Designing a nanobody against ribosomal protein uL30

On large ribosomal subunit protein uL30 from Acidimicrobiales, a short helix and neighboring strands present greasy side chains mixed with arginines and acidic residues. The chemical problem is to cover the nonpolar surface without stranding those charges away from water. The structures and effects described here come from computer prediction, not measurement, and real binding may differ.

The target sequence: MTPARSRSGASADAQAALRVTQVRSSASTKPKHRGTLRALGLRGVGRSRVLPDRPDVRGMIARVPHLVEVTEASAEELASEREKIEAVRATHRAAERRATTPGGTT

The starting nanobody: QVQLQESGGGLVQAGGSLRLSCAASGSISSGAFMGWYRQAPGKQREFVAISFLSVADYAGSVKGRFTISRDNAKNTVYLQMNSLEPEDTAVYYCNVQQGGVQYWGQGTQVTVSA

Computed backbone of the complex, before any changes:
């Protein structure tokens, strides 16, 4: 009997996600606002990220309403965004290993 | 342009409740930030609550006592204020942020007597 397991799994996958887009430059803003944008993964005007709808993410967005816009995103879009980020990281690690181990394996 | 009209302020005894309303004119998206700030005499304006999409966030001093809600069909945001304390006395301002532009209401006075 596992009634708690089925509720937990469905709830986690069904959570709404947030698409956050930077609409104003951070160049003349306070360091804390630039830090918040970095934590959200925003790297310039017109750039966006898909983030989970969690209290820490909501709090970060609420600190920079003058710099960002927010729209709804799906859990599928969030998963797709995470896959893209991991694929880029994996490619970077592979290139780094080639650059640092010219003899190959030992 | 967005114009904001607040209502619902007034005088209430400590422990009482008030509900503020802010009706916005013009086109407001569901992703627009709609919220409430307040300013007591001699103090800086401070954040109270903000709503965007189906999400709400609050200042720590009001969490559990105040509830922001939103009716997108009426372009209206509400602030339900329960368990009011004298320290909640202030002018309450409605704020809308959309497309990087801020809009402010004229404010509504809330006074909580001991």
């Amino acid at each position: 009997m596992t009634p708690a397991r089925s509720r937990s799994g469905a709830s986690a996958d069904a959570q709404a996600a947030l698409r956050v887009t930077q609409v104003r430059s951070s160049a003349s803003t306070k360091p804390k606002h630039r830090g918040t944008l970095r934590a959200l993964g925003l790297r310039g005007v017109g750039r966006s990220r898909v983030l989970p709808d969690r209290p820490d993410v909501r709090g970060m967005i609420a600190r920079v309403p003058h710099l960002v816009e927010v729209t709804e995103a799906s859990a599928e879009e969030l998963a797709s965004e995470r896959e893209k980020i991991e694929a880029v990281r994996a490619t970077h690690r592979a290139a780094e290993r080639r650059a640092t181990t010219p003899g190959g394996t030992t | 342009q967005v114009q904001l009209q607040e209502s619902g302020g007034g005088l209430v005894q400590a422990g009482g409740s008030l509900r503020l309303s802010c009706a916005a004119s013009g086109s407001i998206s569901s992703g627009a930030f709609m919220g409430w700030y307040r300013q007591a005499p001699g103090k800086q304006r401070e954040f109270v609550a903000i709503s965007f999409l189906s999400v709400a966030d609050y200042a720590g001093s009001v969490k559990g006592r105040f509830t922001i809600s939103r009716d997108n069909a009426k372009n209206t945001v509400y602030l339900q204020m329960n368990s009011l304390e004298p320290e909640d006395t202030a002018v309450y301002y409605c704020n809308v942020q959309q497309g990087g532009v801020q809009y402010w209401g004229q404010g509504t006075q809330v006074t909580v007597s001991a």

Numbering runs sequentially along each chain rather than following an antibody scheme. All mutations are in the nanobody, and each candidate is built on and compared with the incumbent, the best design so far.

What does p.Ser54Asp do in CDR2?

Result: The predicted effect is negative. Ser54 has no lasting contact with the target, and with aspartate the complex cannot be modelled reliably. The contacts do not explain why, and the starting design remains the incumbent.

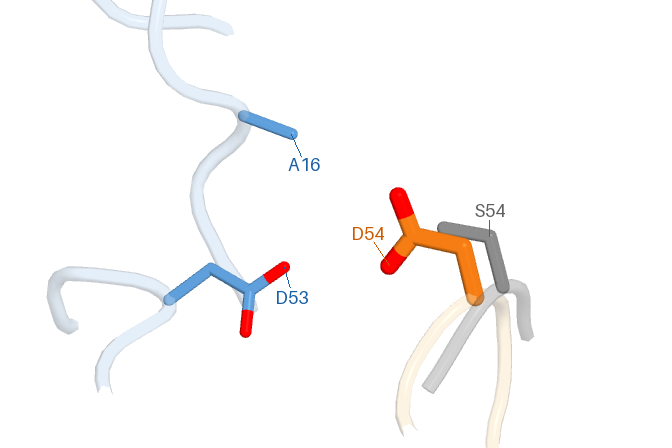
p.Ser54Asp laid onto the incumbent's pose near target Ala16 and Asp53, with the old side chain gray, the new one orange and target residues blue. In every panel, a dashed line is a polar contact in that particular model; the description keeps to bonds found in a majority of the models.

How does p.Val55Ile, one position along, fare?

Result: It is computed to be favorable. Valine rests against target Arg58, and isoleucine keeps that contact while reaching target Leu18. The extra carbon probably covers more nonpolar surface. This candidate becomes the incumbent.

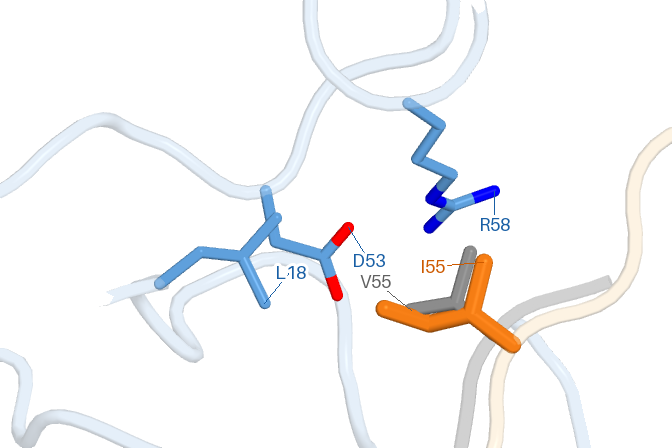
p.Val55Ile with target Leu18, Asp53 and Arg58.

What comes of p.Leu53Thr, also in CDR2?

Result: The predicted effect is strongly negative. Leu53 lies along the target strand at Val70, Thr71 and Glu72, while the threonine variant has no dependable pose. A shorter, more polar side chain may cover that strand poorly.

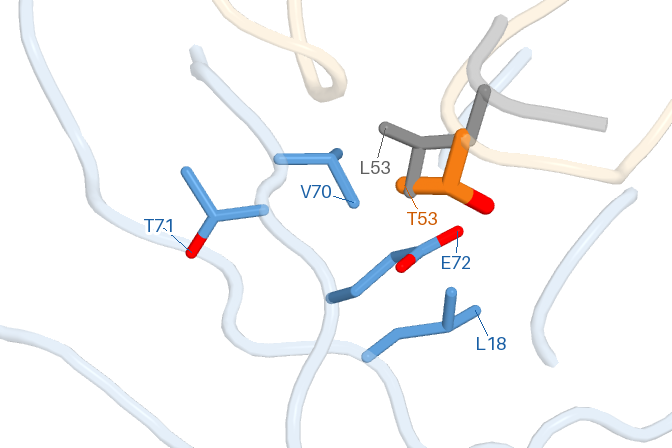
p.Leu53Thr with target Leu18, Val70, Thr71 and Glu72.

What about p.Gly31Leu in CDR1 with p.Asp57Glu in CDR2?

Result: The pair is computed to be favorable and carries forward. Gly31 only grazes target Val70, whereas leucine covers Val70, Thr71 and Glu72. Glu57 keeps aspartate's contact with target Ala62 and, being longer, reaches a salt bridge with Arg63 on the helix.

The pose also shifts. Nanobody Leu53 leaves the stretch now held by Leu31 and settles against target Leu18 and Arg58, hydrogen bonding to the arginine through its backbone. Either mutation, or both, could account for the gain.

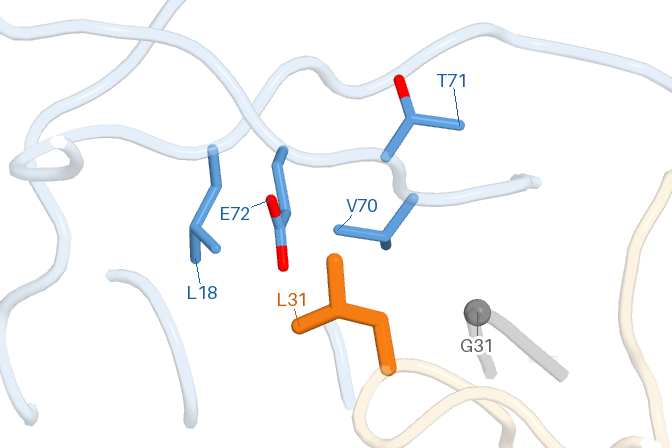
p.Gly31Leu with target Leu18, Val70, Thr71 and Glu72.

How do p.Phe33Asp in CDR1 and p.Leu53Val fare together?

Result: The predicted effect is sharply negative, with no trustworthy pose. Phe33 sits on a nonpolar patch of target Ile61, Pro65, Val68 and Val70, where a carboxylate would be costly to bury. Valine also shortens the side chain facing target Leu18 and Arg58, so either could be responsible.

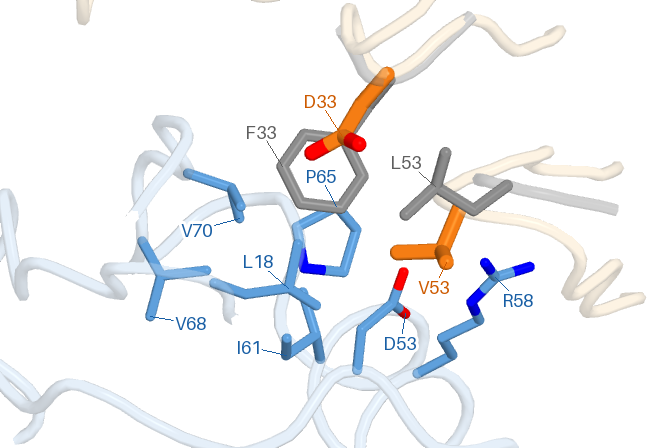
p.Phe33Asp and p.Leu53Val laid onto the incumbent's pose, with target Leu18, Arg58, Ile61, Pro65, Val68 and Val70.

What follows from p.Leu31Phe, p.Phe33Tyr and, in CDR2, p.Ile50Arg?

Result: This set is computed to be highly unfavorable, and its placement is uncertain. It puts a rigid ring by the target strand, a hydroxyl by the greasy patch, and a charge where Ile50 meets target Pro65. Any of these might disrupt the fit.

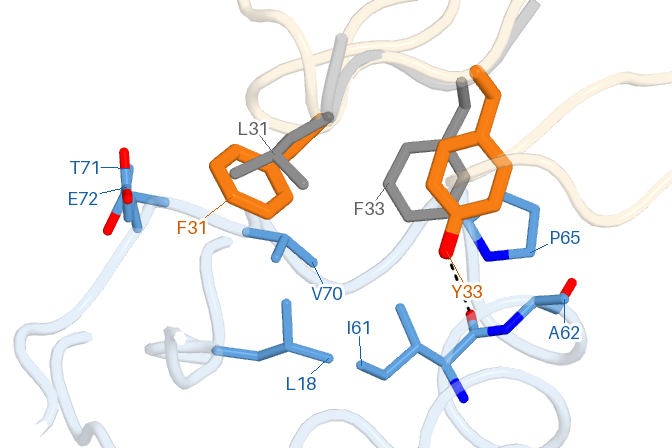
p.Leu31Phe and p.Phe33Tyr with target Ile61, Pro65, Val70, Thr71 and Glu72.

Does p.Ile55Leu, a swap between isomers, matter?

Result: Yes, the predicted effect is strongly negative. Leucine still touches target Arg58, but nanobody Leu53 loses its backbone hydrogen bond to that residue, and Glu57 loses its salt bridge with target Arg63. Moving the branch point seems to unsettle the surrounding loop.

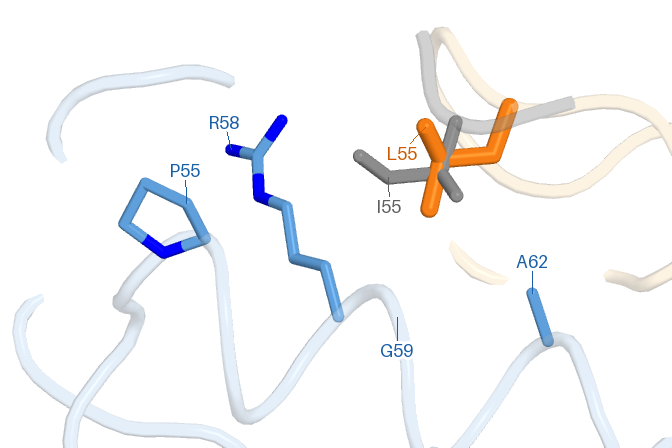
p.Ile55Leu with target Pro55, Arg58, Gly59 and Ala62.

What happens with p.Leu31Ile and p.Ile55Tyr?

Result: The predicted effect is about neutral, so the incumbent stays. Ile31 retains only Thr71 of the target strand. Tyr55 keeps target Arg58, adds Leu18 and Asp53, and hydrogen bonds to the aspartate. The pose shifts, returning nanobody Leu53 from target Leu18 and Arg58 to Val70, Thr71 and Glu72. The gains and losses appear to cancel.

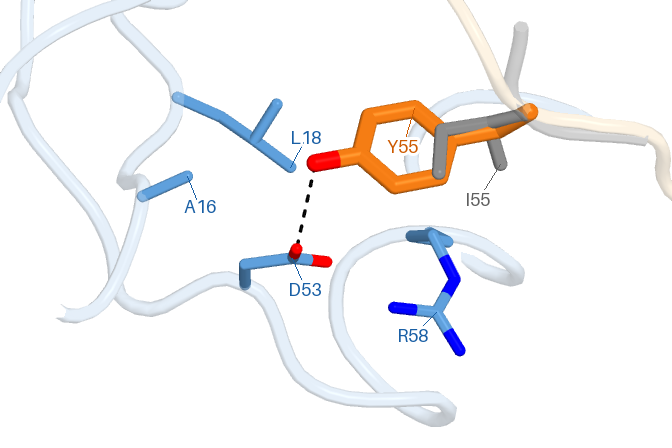
p.Ile55Tyr with target Ala16, Leu18, Asp53 and Arg58, the incumbent laid onto the new pose.

What is the effect of p.Phe52Gln in CDR2?

Result: It is computed to be very unfavorable. Phe52 spans helix and strand, touching target Arg58, Ile61 and Val70, and with glutamine no convincing pose emerges. A flexible amide probably cannot replace a flat ring against the arginine and its nonpolar neighbors.

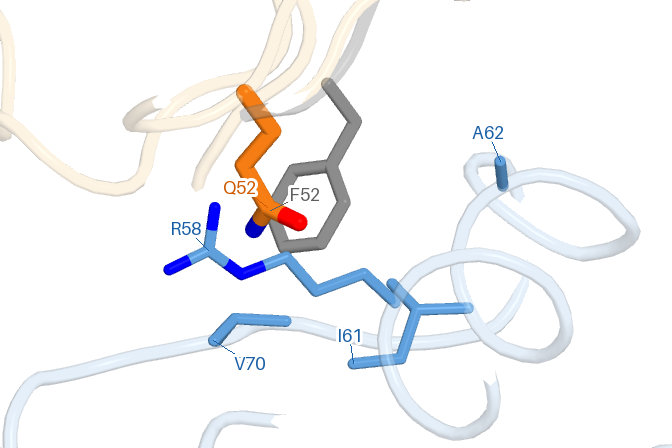
p.Phe52Gln with target Arg58, Ile61, Ala62 and Val70.

How does p.Leu53Trp fare alongside p.Gly99His in CDR3?

Result: The predicted effect is heavily negative, and the docking is unreliable. Tryptophan brings a broad ring to leucine's place by target Leu18 and Arg58, while histidine adds bulk where glycine skims target Glu69. Crowding at either spot is plausible.

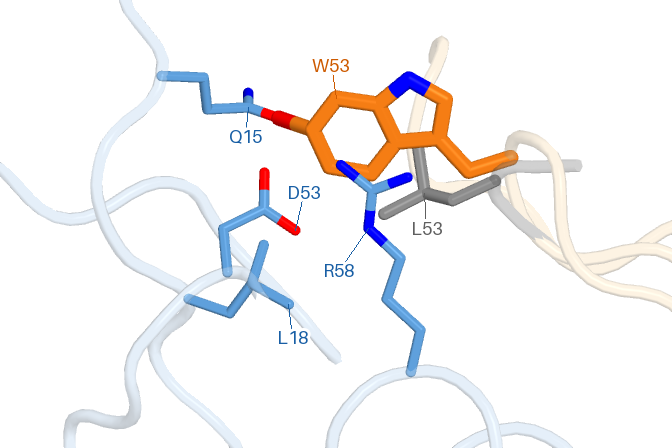
p.Leu53Trp with target Gln15, Leu18, Asp53 and Arg58.

What do p.Leu53Thr, p.Ala56Thr and p.Gly99Arg do together?

Result: They are computed to be strongly unfavorable. Thr53 still touches target Arg58 but loses the backbone hydrogen bond and the contact with target Leu18. Position 56 makes no regular contact either way, and Arg99 only brushes target Glu69 despite their opposite charges. The visible losses are at position 53, echoing the earlier threonine, though the other mutations may contribute.

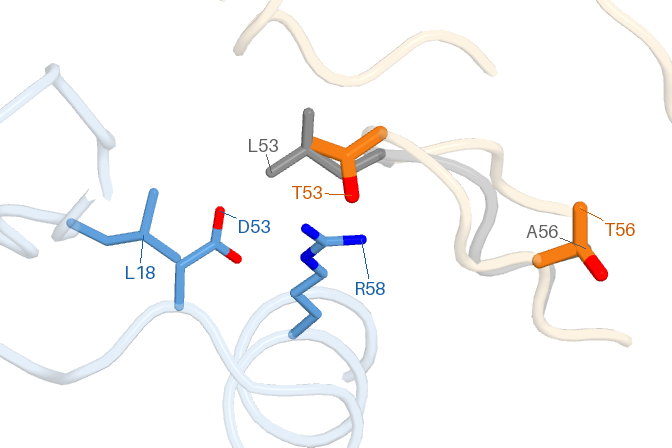
p.Leu53Thr and p.Ala56Thr with target Leu18, Asp53 and Arg58.

And p.Phe52Gly with p.Leu53Tyr?

Result: A large negative effect is predicted, with no credible pose. Glycine removes the ring lying on target Arg58, Ile61 and Val70, and a tyrosine next door apparently cannot stand in for it. The tyrosine may also carry its own cost.

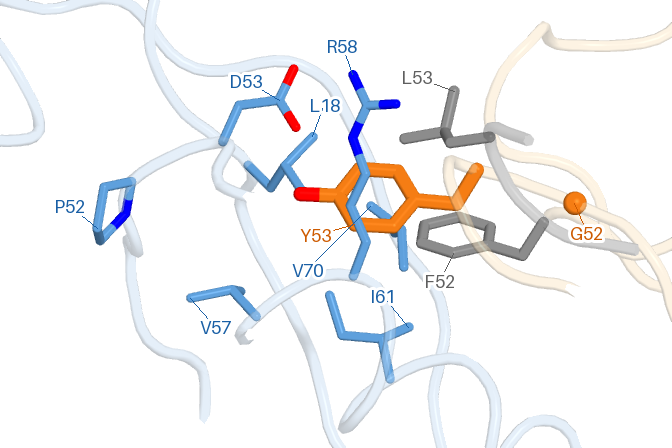
p.Leu53Tyr and p.Phe52Gly laid onto the incumbent's pose, with target Leu18, Arg58, Ile61 and Val70.

What about p.Phe33Leu, p.Phe52Tyr and p.Leu53Arg?

Result: The combination is computed to be highly unfavorable and cannot be placed with confidence. Leucine offers the greasy patch less surface, tyrosine adds a hydroxyl near target Ile61 and Val70, and arginine brings like charge toward target Arg58. Their shares cannot be separated.

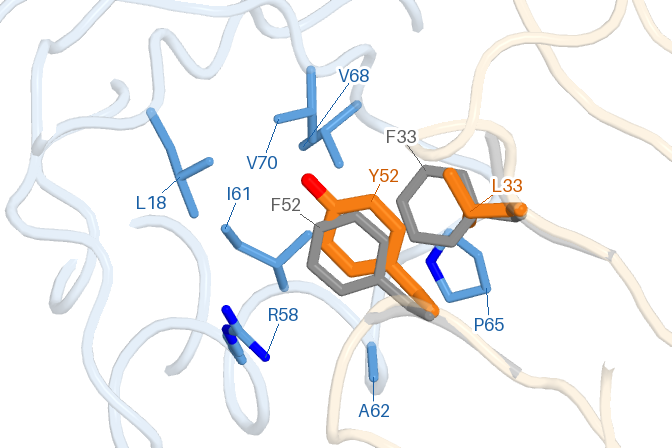
p.Phe52Tyr and p.Phe33Leu laid onto the incumbent's pose, with target Arg58, Ile61, Pro65, Val68 and Val70.

What does p.Phe33Trp do alone?

Result: Its predicted effect is strongly negative, leaving the pose in doubt. Tryptophan is aromatic too, but its larger ring system may not fit where phenylalanine meets target Ile61, Pro65, Val68 and Val70.

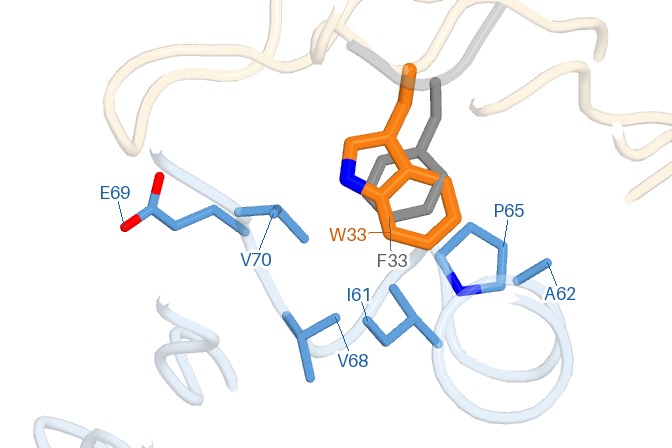
p.Phe33Trp with target Ile61, Pro65, Val68 and Val70.

How does p.Phe33Tyr fare with p.Gln97Arg and p.Gly100Asp in CDR3?

Result: These are computed to be very unfavorable, and no reliable complex emerges. Beyond the hydroxyl at the nonpolar patch, arginine puts a charge where Gln97 touches target Pro65, and aspartate adds another where Gly100 skims target Arg24 and Glu69. Both Tyr33 candidates score poorly, but neither isolates the tyrosine.

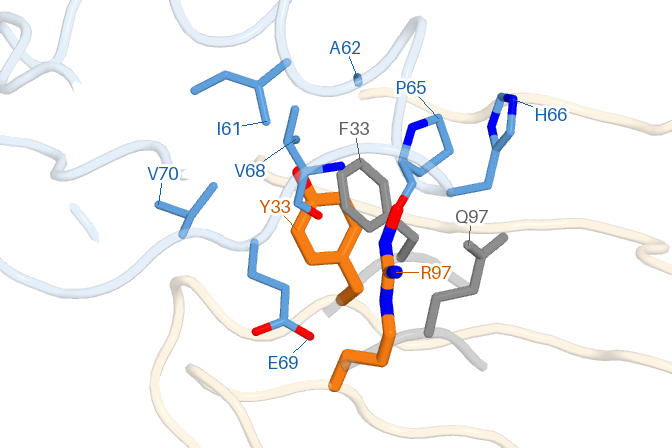
p.Phe33Tyr and p.Gln97Arg with target Ile61, Pro65, His66, Val68 and Val70.

What comes of p.Phe33Met?

Result: The predicted effect is negative, though milder than with tryptophan. Methionine keeps target Ile61, Pro65 and Val68 but misses Val70. A flexible nonpolar chain seems to fit the patch without covering it as fully as the phenyl ring.

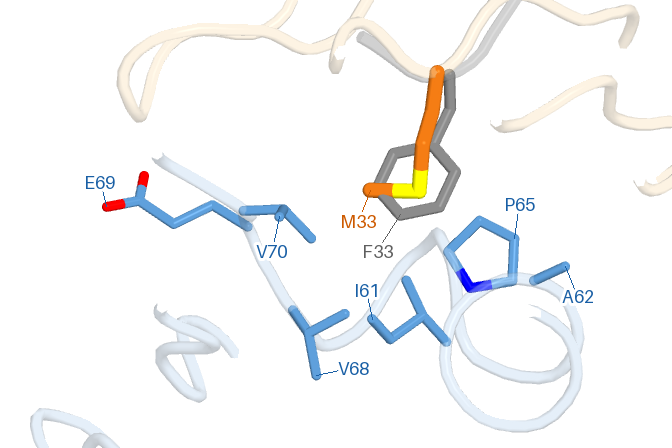
p.Phe33Met with target Ile61, Pro65, Val68 and Val70.

What happens when p.Leu53Glu joins p.Ile55Leu?

Result: The pair is computed to be strongly unfavorable, with no well-defined pose. Glutamate might in principle pair with target Arg58, but it replaces a nonpolar contact with target Leu18. Leu55 is already costly alone, so glutamate's part is unclear.

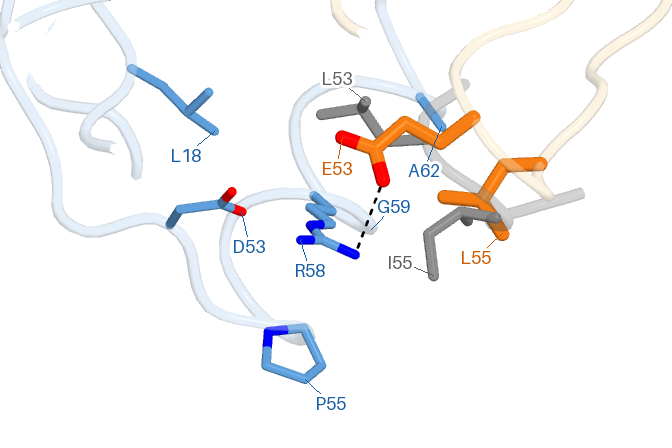
p.Ile55Leu and p.Leu53Glu with target Leu18, Asp53, Arg58 and Gly59.

What do p.Ser54Asp, p.Ile55Ser and p.Gly99Pro do together?

Result: The predicted effect is positive, and this candidate becomes the incumbent. Asp54 forms a salt bridge with target Arg58, where serine had no lasting contact. Ser55 stays against Arg58 and hydrogen bonds to the backbone of target Gly59. Pro99 rests on target Glu69, which glycine only skimmed.

Nanobody Leu31 and Phe52 gain contact with target Leu18, while Leu53 loses it along with its backbone hydrogen bond, and Gln97 loosens from target Pro65. Asp54 is unfavorable in the starting design, so its value probably depends on the pose or on a small neighbor at 55. No single mutation can take the credit.

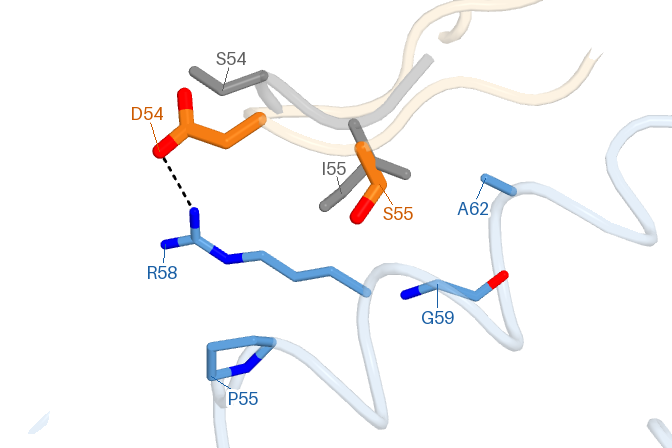
p.Ile55Ser and p.Ser54Asp with target Pro55, Arg58, Gly59 and Ala62.

How do p.Gln97Leu and p.Pro99Lys fare in CDR3?

Result: They are computed to be unfavorable. Leu97 makes firmer contact with target Pro65, but Lys99 only grazes target Glu69, and nanobody Phe33 loses target Val70. These losses seem to outweigh the gain, and the incumbent stays.

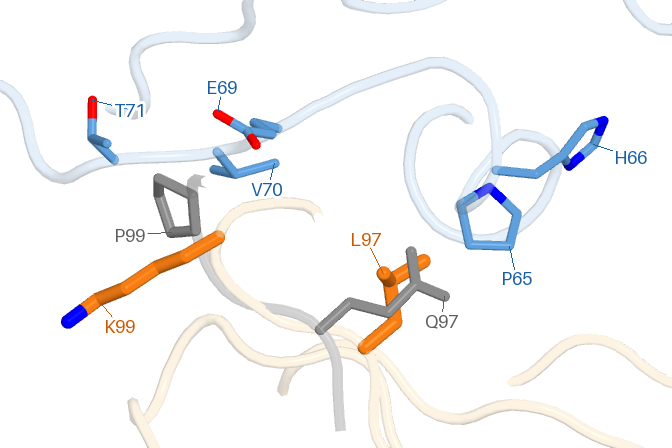
p.Pro99Lys and p.Gln97Leu with target Pro65, His66, Glu69 and Val70.

The best design overall carries p.Gly31Leu, p.Ser54Asp, p.Val55Ser, p.Asp57Glu and p.Gly99Pro. It is predicted to be far better than the start, with a confidently modelled interface.

Its sequence: QVQLQESGGGLVQAGGSLRLSCAASGSISSLAFMGWYRQAPGKQREFVAISFLDSAEYAGSVKGRFTISRDNAKNTVYLQMNSLEPEDTAVYYCNVQQPGVQYWGQGTQVTVSA

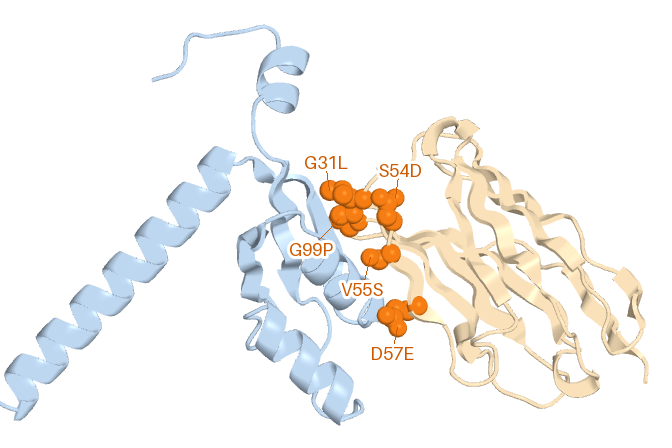
The whole final complex, with the target pale blue, the nanobody pale orange and side chains that differ from the start as orange spheres.

The predictions favor a nonpolar core built on Phe33 and Phe52, which cover target Ile61, Val70 and their neighbors. Leu31 extends it along the strand, Ile50 meets target Pro65, and Leu53, resting on target Arg58, is best left unchanged. At the rim they favor Asp54 and Glu57 paired with target Arg58 and Arg63, with Ser55 bonding to the helix backbone. In CDR3, Pro99 lies against target Glu69 while Gly100 hydrogen bonds to it through the backbone.

They disfavor replacing either phenylalanine, threonine at 53, leucine at 55, and Asp54 in the unaltered starting design. Arginine or lysine at 99 forms no salt bridge with target Glu69. In these models, the target wants closely fitting nonpolar side chains at the center, and charges at the edge only where the loop can bring them to a partner.